The surface this nanobody covers, on a YbjN domain-containing protein from Paracoccaceae, is a set of strands bordered by loops. The strands mix hydrophobic and polar side chains, and the loops are rich in acidic ones.

Target sequence: MTRLALFALPFALLTTATLAQDAAPPAQLGTDPGAILEVARGFGAAQMEAADRAGRPLVTGMLNGTRYGVLMYGCDEGDGCDSVQFFATFSESGSTLEFLNQWNADKRFGSAYLQEDGDVILHYSTSIRYGVNQRNFEDTFDVWQVTLNQFVNRLSGLPDDAAR

Starting nanobody: EVQLVESGGGLVQAGGFLRLSCELRGSTSKLAAMAWFRQAPGKEREFVAGMSYSPDYAEFVKGRFTISRDNAKSTVYLQMSSLKPEDTAIYFCARISLSLDITLPALASYWGRGTQVTVSS

Here is the predicted structure of the unmutated complex.
């Protein structure tokens, strides 16, 4: 005659999250403006600027002879920042919407647009809200450096990979 | 070559007025985002007034200074009234790279050479 499984007493032992204890997280980038500045200084000259009126921190620097900035958004004391925007500005470039559209179609990183004043902005934004792996953010910065160099080459009528 | 040319500075008594002008020369670009900054000796350059779509003012000049523009002349103006000795500085015109964030000197694509404003007590 059929039935039934013994329901053992609930095992009242605390289930330890062994994977959480055994796996130290990779080194995290501090999301504060100072930590971002230190990464930038690993690639070239960089400085912290005065925050804008909205309280957004700004790092400016040089990459391969080209000035760029990193705007930081959603920065809270002690919690760091939510996101970053890498950007570079090009005045008197002579670019057209068609030229910029072709760049945007060709490249996965860094979009370019024409401002109402005729300046061209190359920019790339990413979230850092919950922290990022340190090596991954350094790689993001390297991707920005490559993207910026390729854009400058293309504006100059050179192959994207031309040595500078 | 692209130039920003300031004019209209000078010496004035406290309570007086001046009108500064800034002309954008040698560019096919529009005036879009223009700003005035000032720098007193030994101080950092500070935002005074700017205009992208609408005027914006530093708190210390609200009600005393008015920014305006004449797109046909490629010129932006700063009408200064109720001048104080504390307003003594070199006033610089700037064209701002990011039109939505006109308060940061680091975002200026071009600077004028400046015009001196001196307000005597």

Every structure and every effect on binding described here is predicted by computation, not measured. Residues are numbered sequentially along each chain, without an antibody scheme. Each round edits the best binder so far, called the reference, in its three recognition loops, CDR1 to CDR3. The first reference is the starting design, which has no reliable placement on the target.

## Round 1: Thr103Asn

Thr103, in CDR3, has no known partner, and the edit trades its branched side chain for an amide. The change is computed to be unfavorable. The variant cannot be placed reliably either, so no contact explains the result.

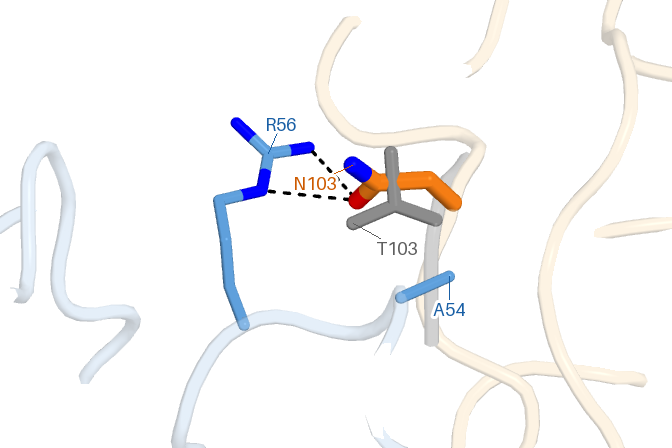
Thr103Asn near target Ala54 and Arg56, with the old binder laid onto the new pose, the old side chain gray, the new one orange and target residues blue. Each close-up shows one of several predicted models, with close polar atoms joined by dashes; the text follows the consensus of the predictions, so the two can differ.

## Round 2: Tyr110Asp

A small acid replaces the aromatic ring of CDR3's Tyr110, whose contacts are undefined. This is computed to be unfavorable, and tyrosine stays. Extra negative charge may suit an acidic surface poorly, though there is no dependable pose to support that idea.

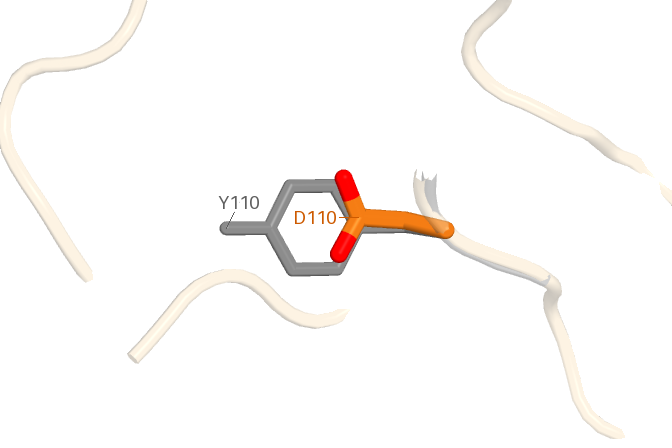
Tyr110Asp, with the old binder laid onto the new pose and no target residue near enough to draw.

## Round 3: Ser29Val

In CDR1, Ser29 has no assignable contact, and valine makes the position branched and nonpolar. The computed effect is unfavorable. The lost hydroxyl may matter, but the binder's placement remains uncertain.

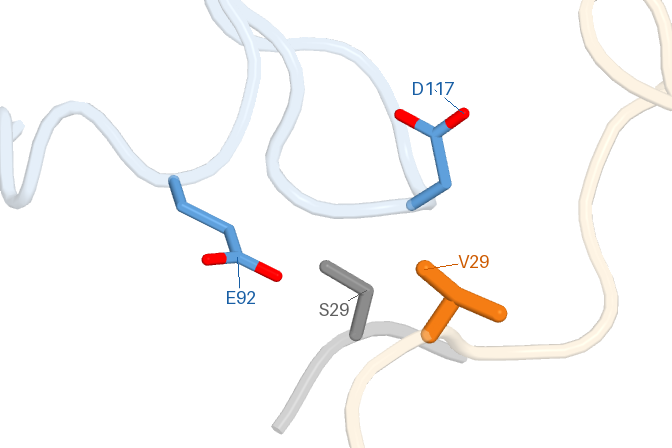
Ser29Val with target Glu92 and Asp117.

## Round 4: Thr28Ser + Ile96His + Leu98His

Thr28 in CDR1 loses a methyl group, while two hydrophobic CDR3 residues become histidines. None has an established partner. Together the edits are computed to be unfavorable, and with no trustworthy pose the cause cannot be traced.

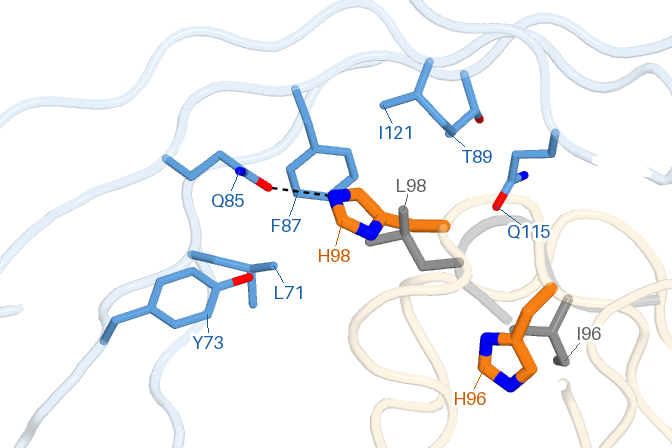
Ile96His and Leu98His with target residues including Phe87, Thr89 and Ile121.

## Round 5: Asp56Ser

Serine removes the negative charge of Asp56, a CDR2 residue whose surroundings on the target are unknown. The edit is computed to be unfavorable, so aspartate remains. The charge may be useful, although the model is too uncertain to show how.

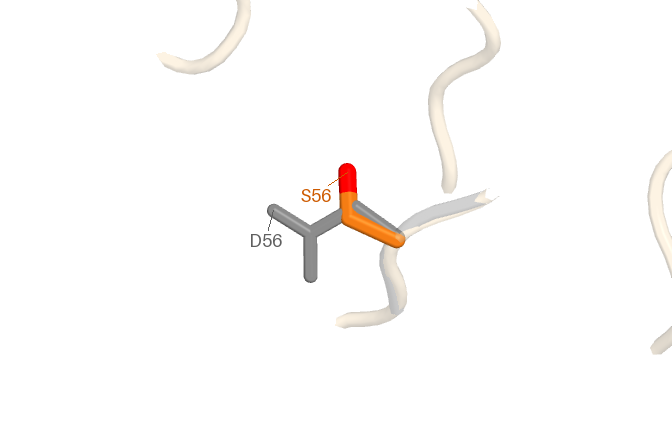
Asp56Ser, with the old binder laid onto the new pose and no target residue within drawing range.

## Round 6: Arg95Asn + Ser97His + Leu98Lys

These CDR3 edits, all at residues without defined contacts, move a positive charge from position 95 to 98 and put a ring at 97. The combination is computed to be unfavorable. The binder still finds no clear seat, and the three effects cannot be separated.

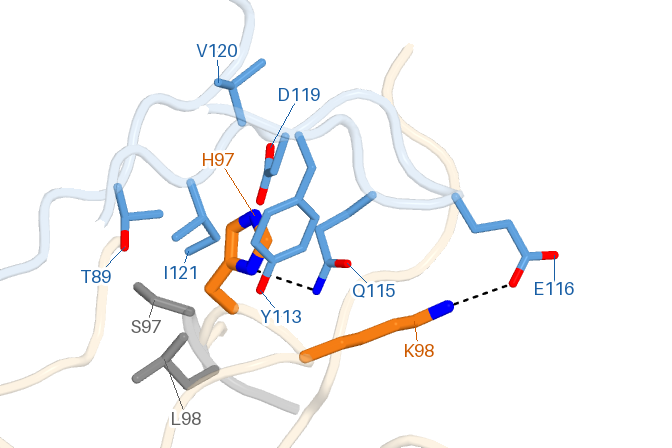
Ser97His and Leu98Lys with target residues including Gln115, Asp119 and Ile121.

## Round 7: Leu100Phe

Leu100 in CDR3, with no known contact, gives way to a larger, aromatic side chain. Computed to be favorable, the variant becomes the reference. The binder now has a credible pose, in which Phe100 rests against target Gln85. A flat, rigid ring plausibly offers the target a broader packing face than leucine does.

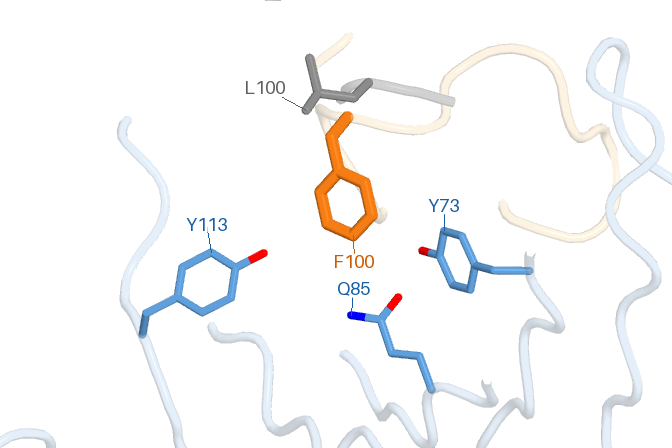
Leu100Phe with target Tyr73, Gln85 and Tyr113.

## Round 8: Leu98His

Leu98 of CDR3 lies against Phe87, Thr89 and Ile121 on the target's strands. Histidine in its place is computed to be strongly unfavorable. The reliable pose disappears, probably because a polar imidazole is a poor substitute for leucine on this largely hydrophobic patch. That reading fits rounds 4 and 6, although neither isolates the position.

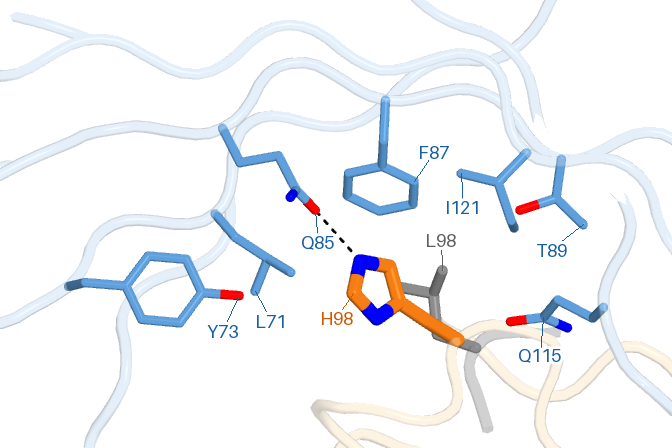
Leu98His with target residues including Phe87, Thr89 and Ile121.

## Round 9: Tyr53Lys

Tyr53 in CDR2 only grazes target Glu116, and lysine brings a positive charge to that spot. The edit is computed to be about neutral and is not carried forward. Lys53 holds no lasting contact, and binder framework residue Phe47 loses its packing against target Arg53. Placing a flexible, positive side chain near an acid does not ensure a salt bridge.

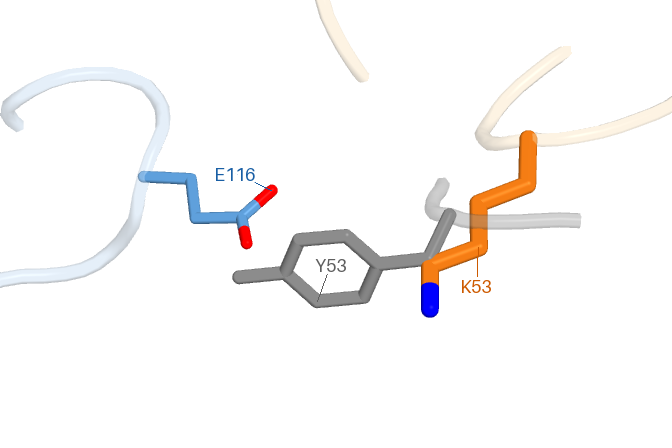
Tyr53Lys with target Glu116.

## Round 10: Thr28Asn

Asparagine replaces Thr28, a CDR1 residue that makes no consistent contact with the target. The outcome is computed to be unfavorable, and the pose becomes uncertain. No direct contact accounts for this; threonine may help shape the loop.

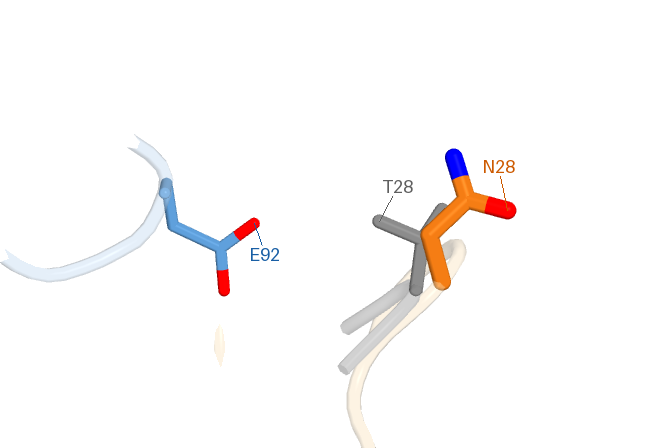
Thr28Asn near target Glu92, with the variant laid onto the earlier design's pose.

## Round 11: Asp56Tyr + Phe100Leu + Ser109Asp

Asp56 in CDR2 forms a salt bridge with target Arg53. In CDR3, Phe100 leans on target Gln85 and Ser109 brushes target Ser91. Changing all three is computed to be strongly unfavorable, and no dependable placement survives. The set removes a charge pair, undoes round 7 and adds an acid facing an acidic surface, any of which could contribute.

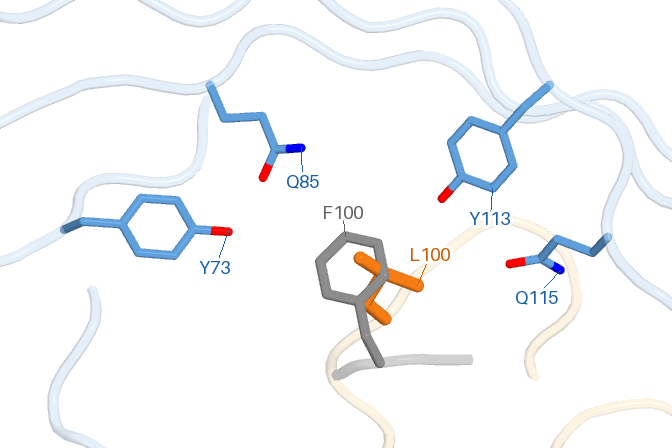
Phe100Leu near target Tyr73, Gln85, Tyr113 and Gln115, with the variant laid onto the earlier design's pose.

## Round 12: Ser27Tyr + Arg95His + Phe100Tyr

Ser27 in CDR1 hydrogen-bonds to target Glu92, while in CDR3 Arg95 pairs with target Asp119 and Phe100 meets target Gln85. These edits are jointly computed to be unfavorable, leaving the pose unresolved. Histidine, shorter than arginine and mostly neutral, is unlikely to preserve the salt bridge, but either new tyrosine may share the cost.

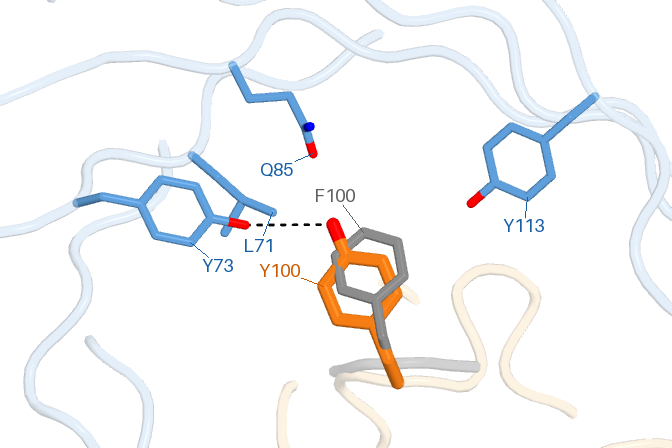
Phe100Tyr with target Leu71, Tyr73, Gln85 and Tyr113.

## Round 13: Lys30Met + Leu98Trp + Leu107Asn

Lys30 in CDR1 skims target Glu116 and Asp117. In CDR3, Leu98 covers target Phe87, Thr89 and Ile121, and Leu107 sits against target Leu58 and Phe87. The computed result is strongly unfavorable, and the binder can no longer be placed with confidence. One possible cause is that both leucines around target Phe87 change at once, one becoming bulky and the other polar.

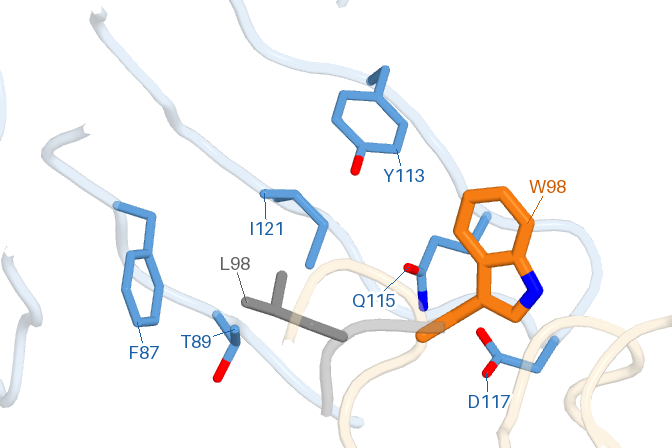
Leu98Trp near target residues including Phe87, Thr89 and Ile121, with the variant laid onto the earlier design's pose.

## Round 14: Leu107Ile

Leu107, touching target Leu58 and Phe87, is exchanged for its isomer, which branches closer to the backbone. This edit is computed to be strongly favorable and joins Phe100 in the reference.

Ile107 keeps only the Phe87 contact, and the interface shifts elsewhere. Target Glu92 gains packing from binder framework residue Val2, along with backbone and side-chain hydrogen bonds from binder Thr28. Binder Phe47 and Tyr57 let go of target Arg53, and binder Ser97 leaves target Thr89. The benefit may come from reseating the whole binder more than from local packing.

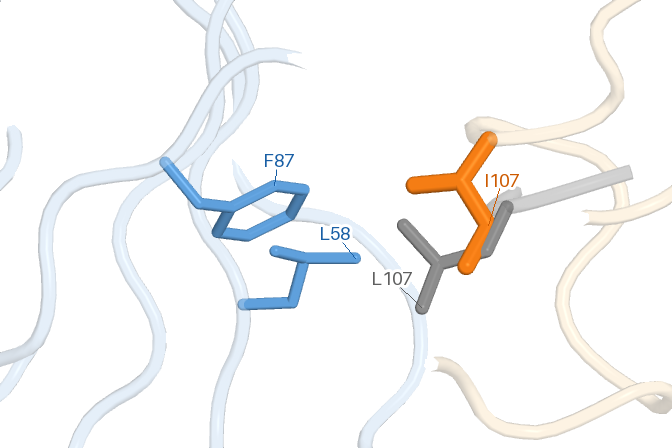
Leu107Ile with target Leu58 and Phe87.

## Round 15: Ser97Asn

Ser97 in CDR3 hydrogen-bonds to target Asp119, and asparagine offers a longer polar group. The substitution is computed to be strongly unfavorable. Asn97 instead bonds to target Gln115 and touches Ile121. Binder Arg95 and Leu98 lose hydrogen bonds to target Asp117, and binder Ser99 loses its packing on target Ile121. The extra length appears to disturb a network that serine fits.

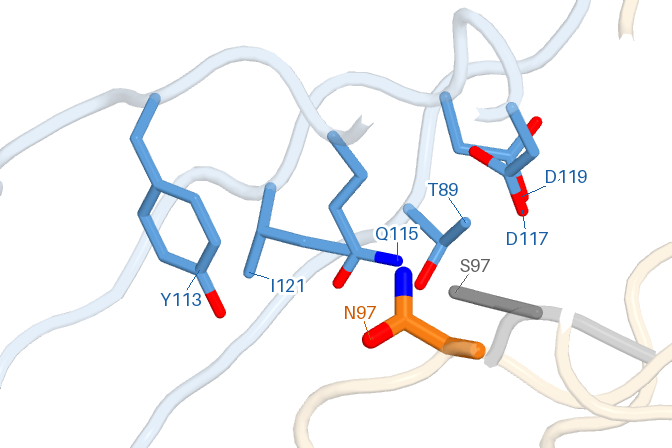
Ser97Asn with target residues including Gln115, Asp117, Asp119 and Ile121.

## Round 16: Ala106Tyr

Ala106 in CDR3 nestles against target Glu49, and its backbone hydrogen-bonds to target Arg67. Tyrosine here is computed to be strongly unfavorable. It keeps both interactions and also reaches target Leu58, so the contacts do not explain the loss. The ring may be too large to fit without strain.

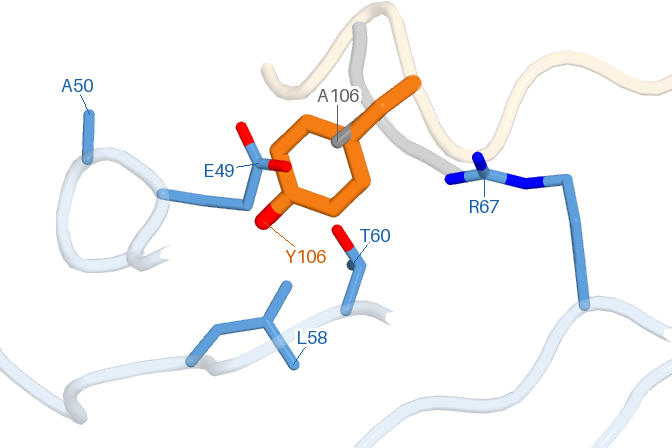
Ala106Tyr with target residues including Glu49, Leu58 and Arg67.

## Round 17: Met34Leu + Ser99Gly + Ser109Asn

Met34 in CDR1 has no persistent target contact. In CDR3, Ser99 hydrogen-bonds to target Tyr113 and Gln115 and touches Ile121, while Ser109 just reaches target Ser91. The trio is computed to be favorable, and all three edits enter the reference.

Leu34 likewise has no stable partner, Gly99 only grazes target Gln115, and Asn109 hydrogen-bonds to target Asp119. Binder Thr28 adds packing on target Glu92, the Leu98 backbone bonds to target Gln115, and Phe100 trades target Leu71 for Thr89. Glycine may let the loop settle while asparagine anchors it, but no edit can be credited alone.

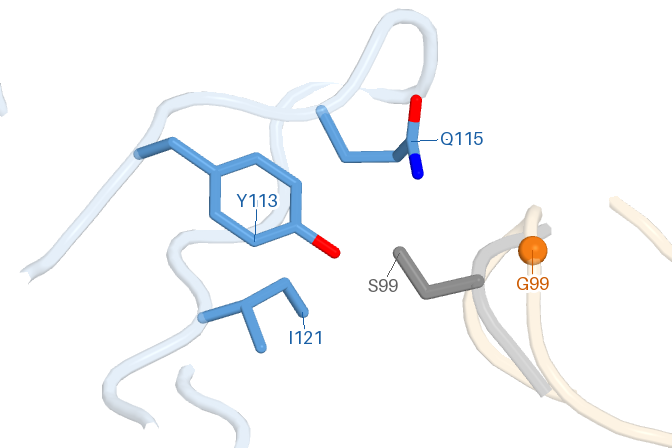
Ser99Gly with target Tyr113, Gln115 and Ile121.

## Round 18: Asp101Gln

Asp101 in CDR3 lies against target Asp52, a like charge, and target Arg53, with which it forms a salt bridge and a hydrogen bond to the backbone. Neutral glutamine is computed to be strongly unfavorable. Gln101 retains only the Asp52 packing, although binder Tyr57 regains a backbone hydrogen bond to target Arg53. Aspartate's hold on the arginine seems to outweigh any repulsion from the neighbouring acid.

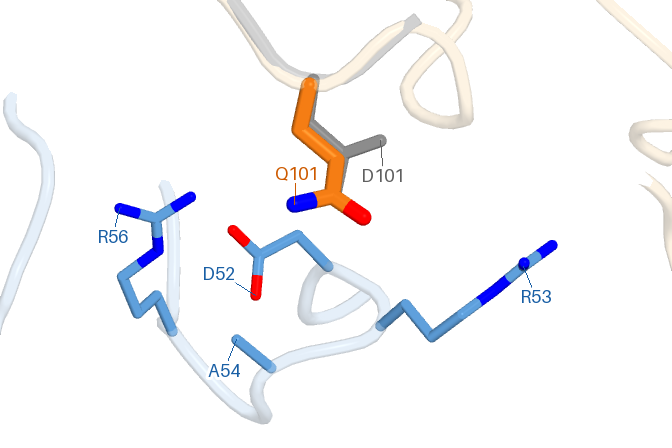
Asp101Gln with target Asp52, Arg53, Ala54 and Arg56.

## What the target wants

The best design is the round 17 reference, carrying Met34Leu + Ser99Gly + Leu100Phe + Leu107Ile + Ser109Asn. It is computed to be far more favorable than the start, with a confidently modelled interface.

Final sequence: EVQLVESGGGLVQAGGFLRLSCELRGSTSKLAALAWFRQAPGKEREFVAGMSYSPDYAEFVKGRFTISRDNAKSTVYLQMSSLKPEDTAIYFCARISLGFDITLPAIANYWGRGTQVTVSS

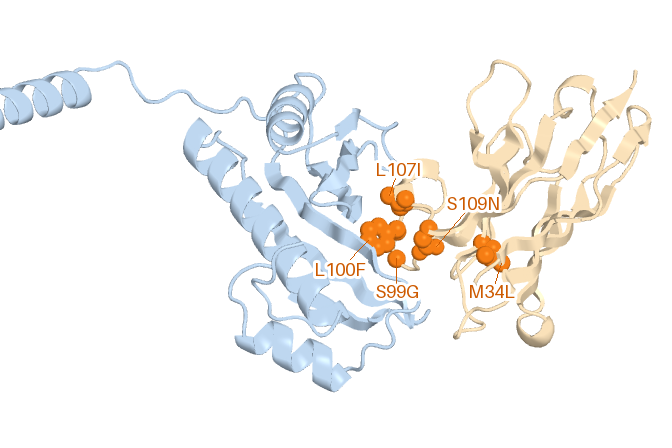
The final complex, with the target pale blue, the binder pale orange and side chains that differ from the start as orange spheres.

The predictions favor a CDR3 that brings well-fitted hydrophobic side chains to the strands. Phe100 ends up on target Phe87, Thr89 and Ile121, with Ile107 also against Phe87. Leucine remains the preferred residue among those tried at 98, although it now lies along target Gln115, Glu116 and Asp117, bonding to the first and last through its backbone.

Around this core, the predictions favor complementary charges and compact hydrogen-bonding groups. Binder Arg95 forms salt bridges with target Asp117 and Asp119, and binder Ser97 and Asn109 both bond to Asp119. Binder Asp56 and Asp101 pair with target Arg53. The hydroxyl-bearing binder residues Ser27 and Thr28 engage target Glu92, while Tyr53 bonds to target Glu116 and Tyr110 to target Ser91.

The predictions argue against histidine at binder position 98, added bulk at 97 or 106, and removing the acids at 56 or 101. They also reward attention to shape: moving a single branch at 107 brings a large computed gain, whereas the extra contact made by tyrosine at 106 accompanies a large computed loss.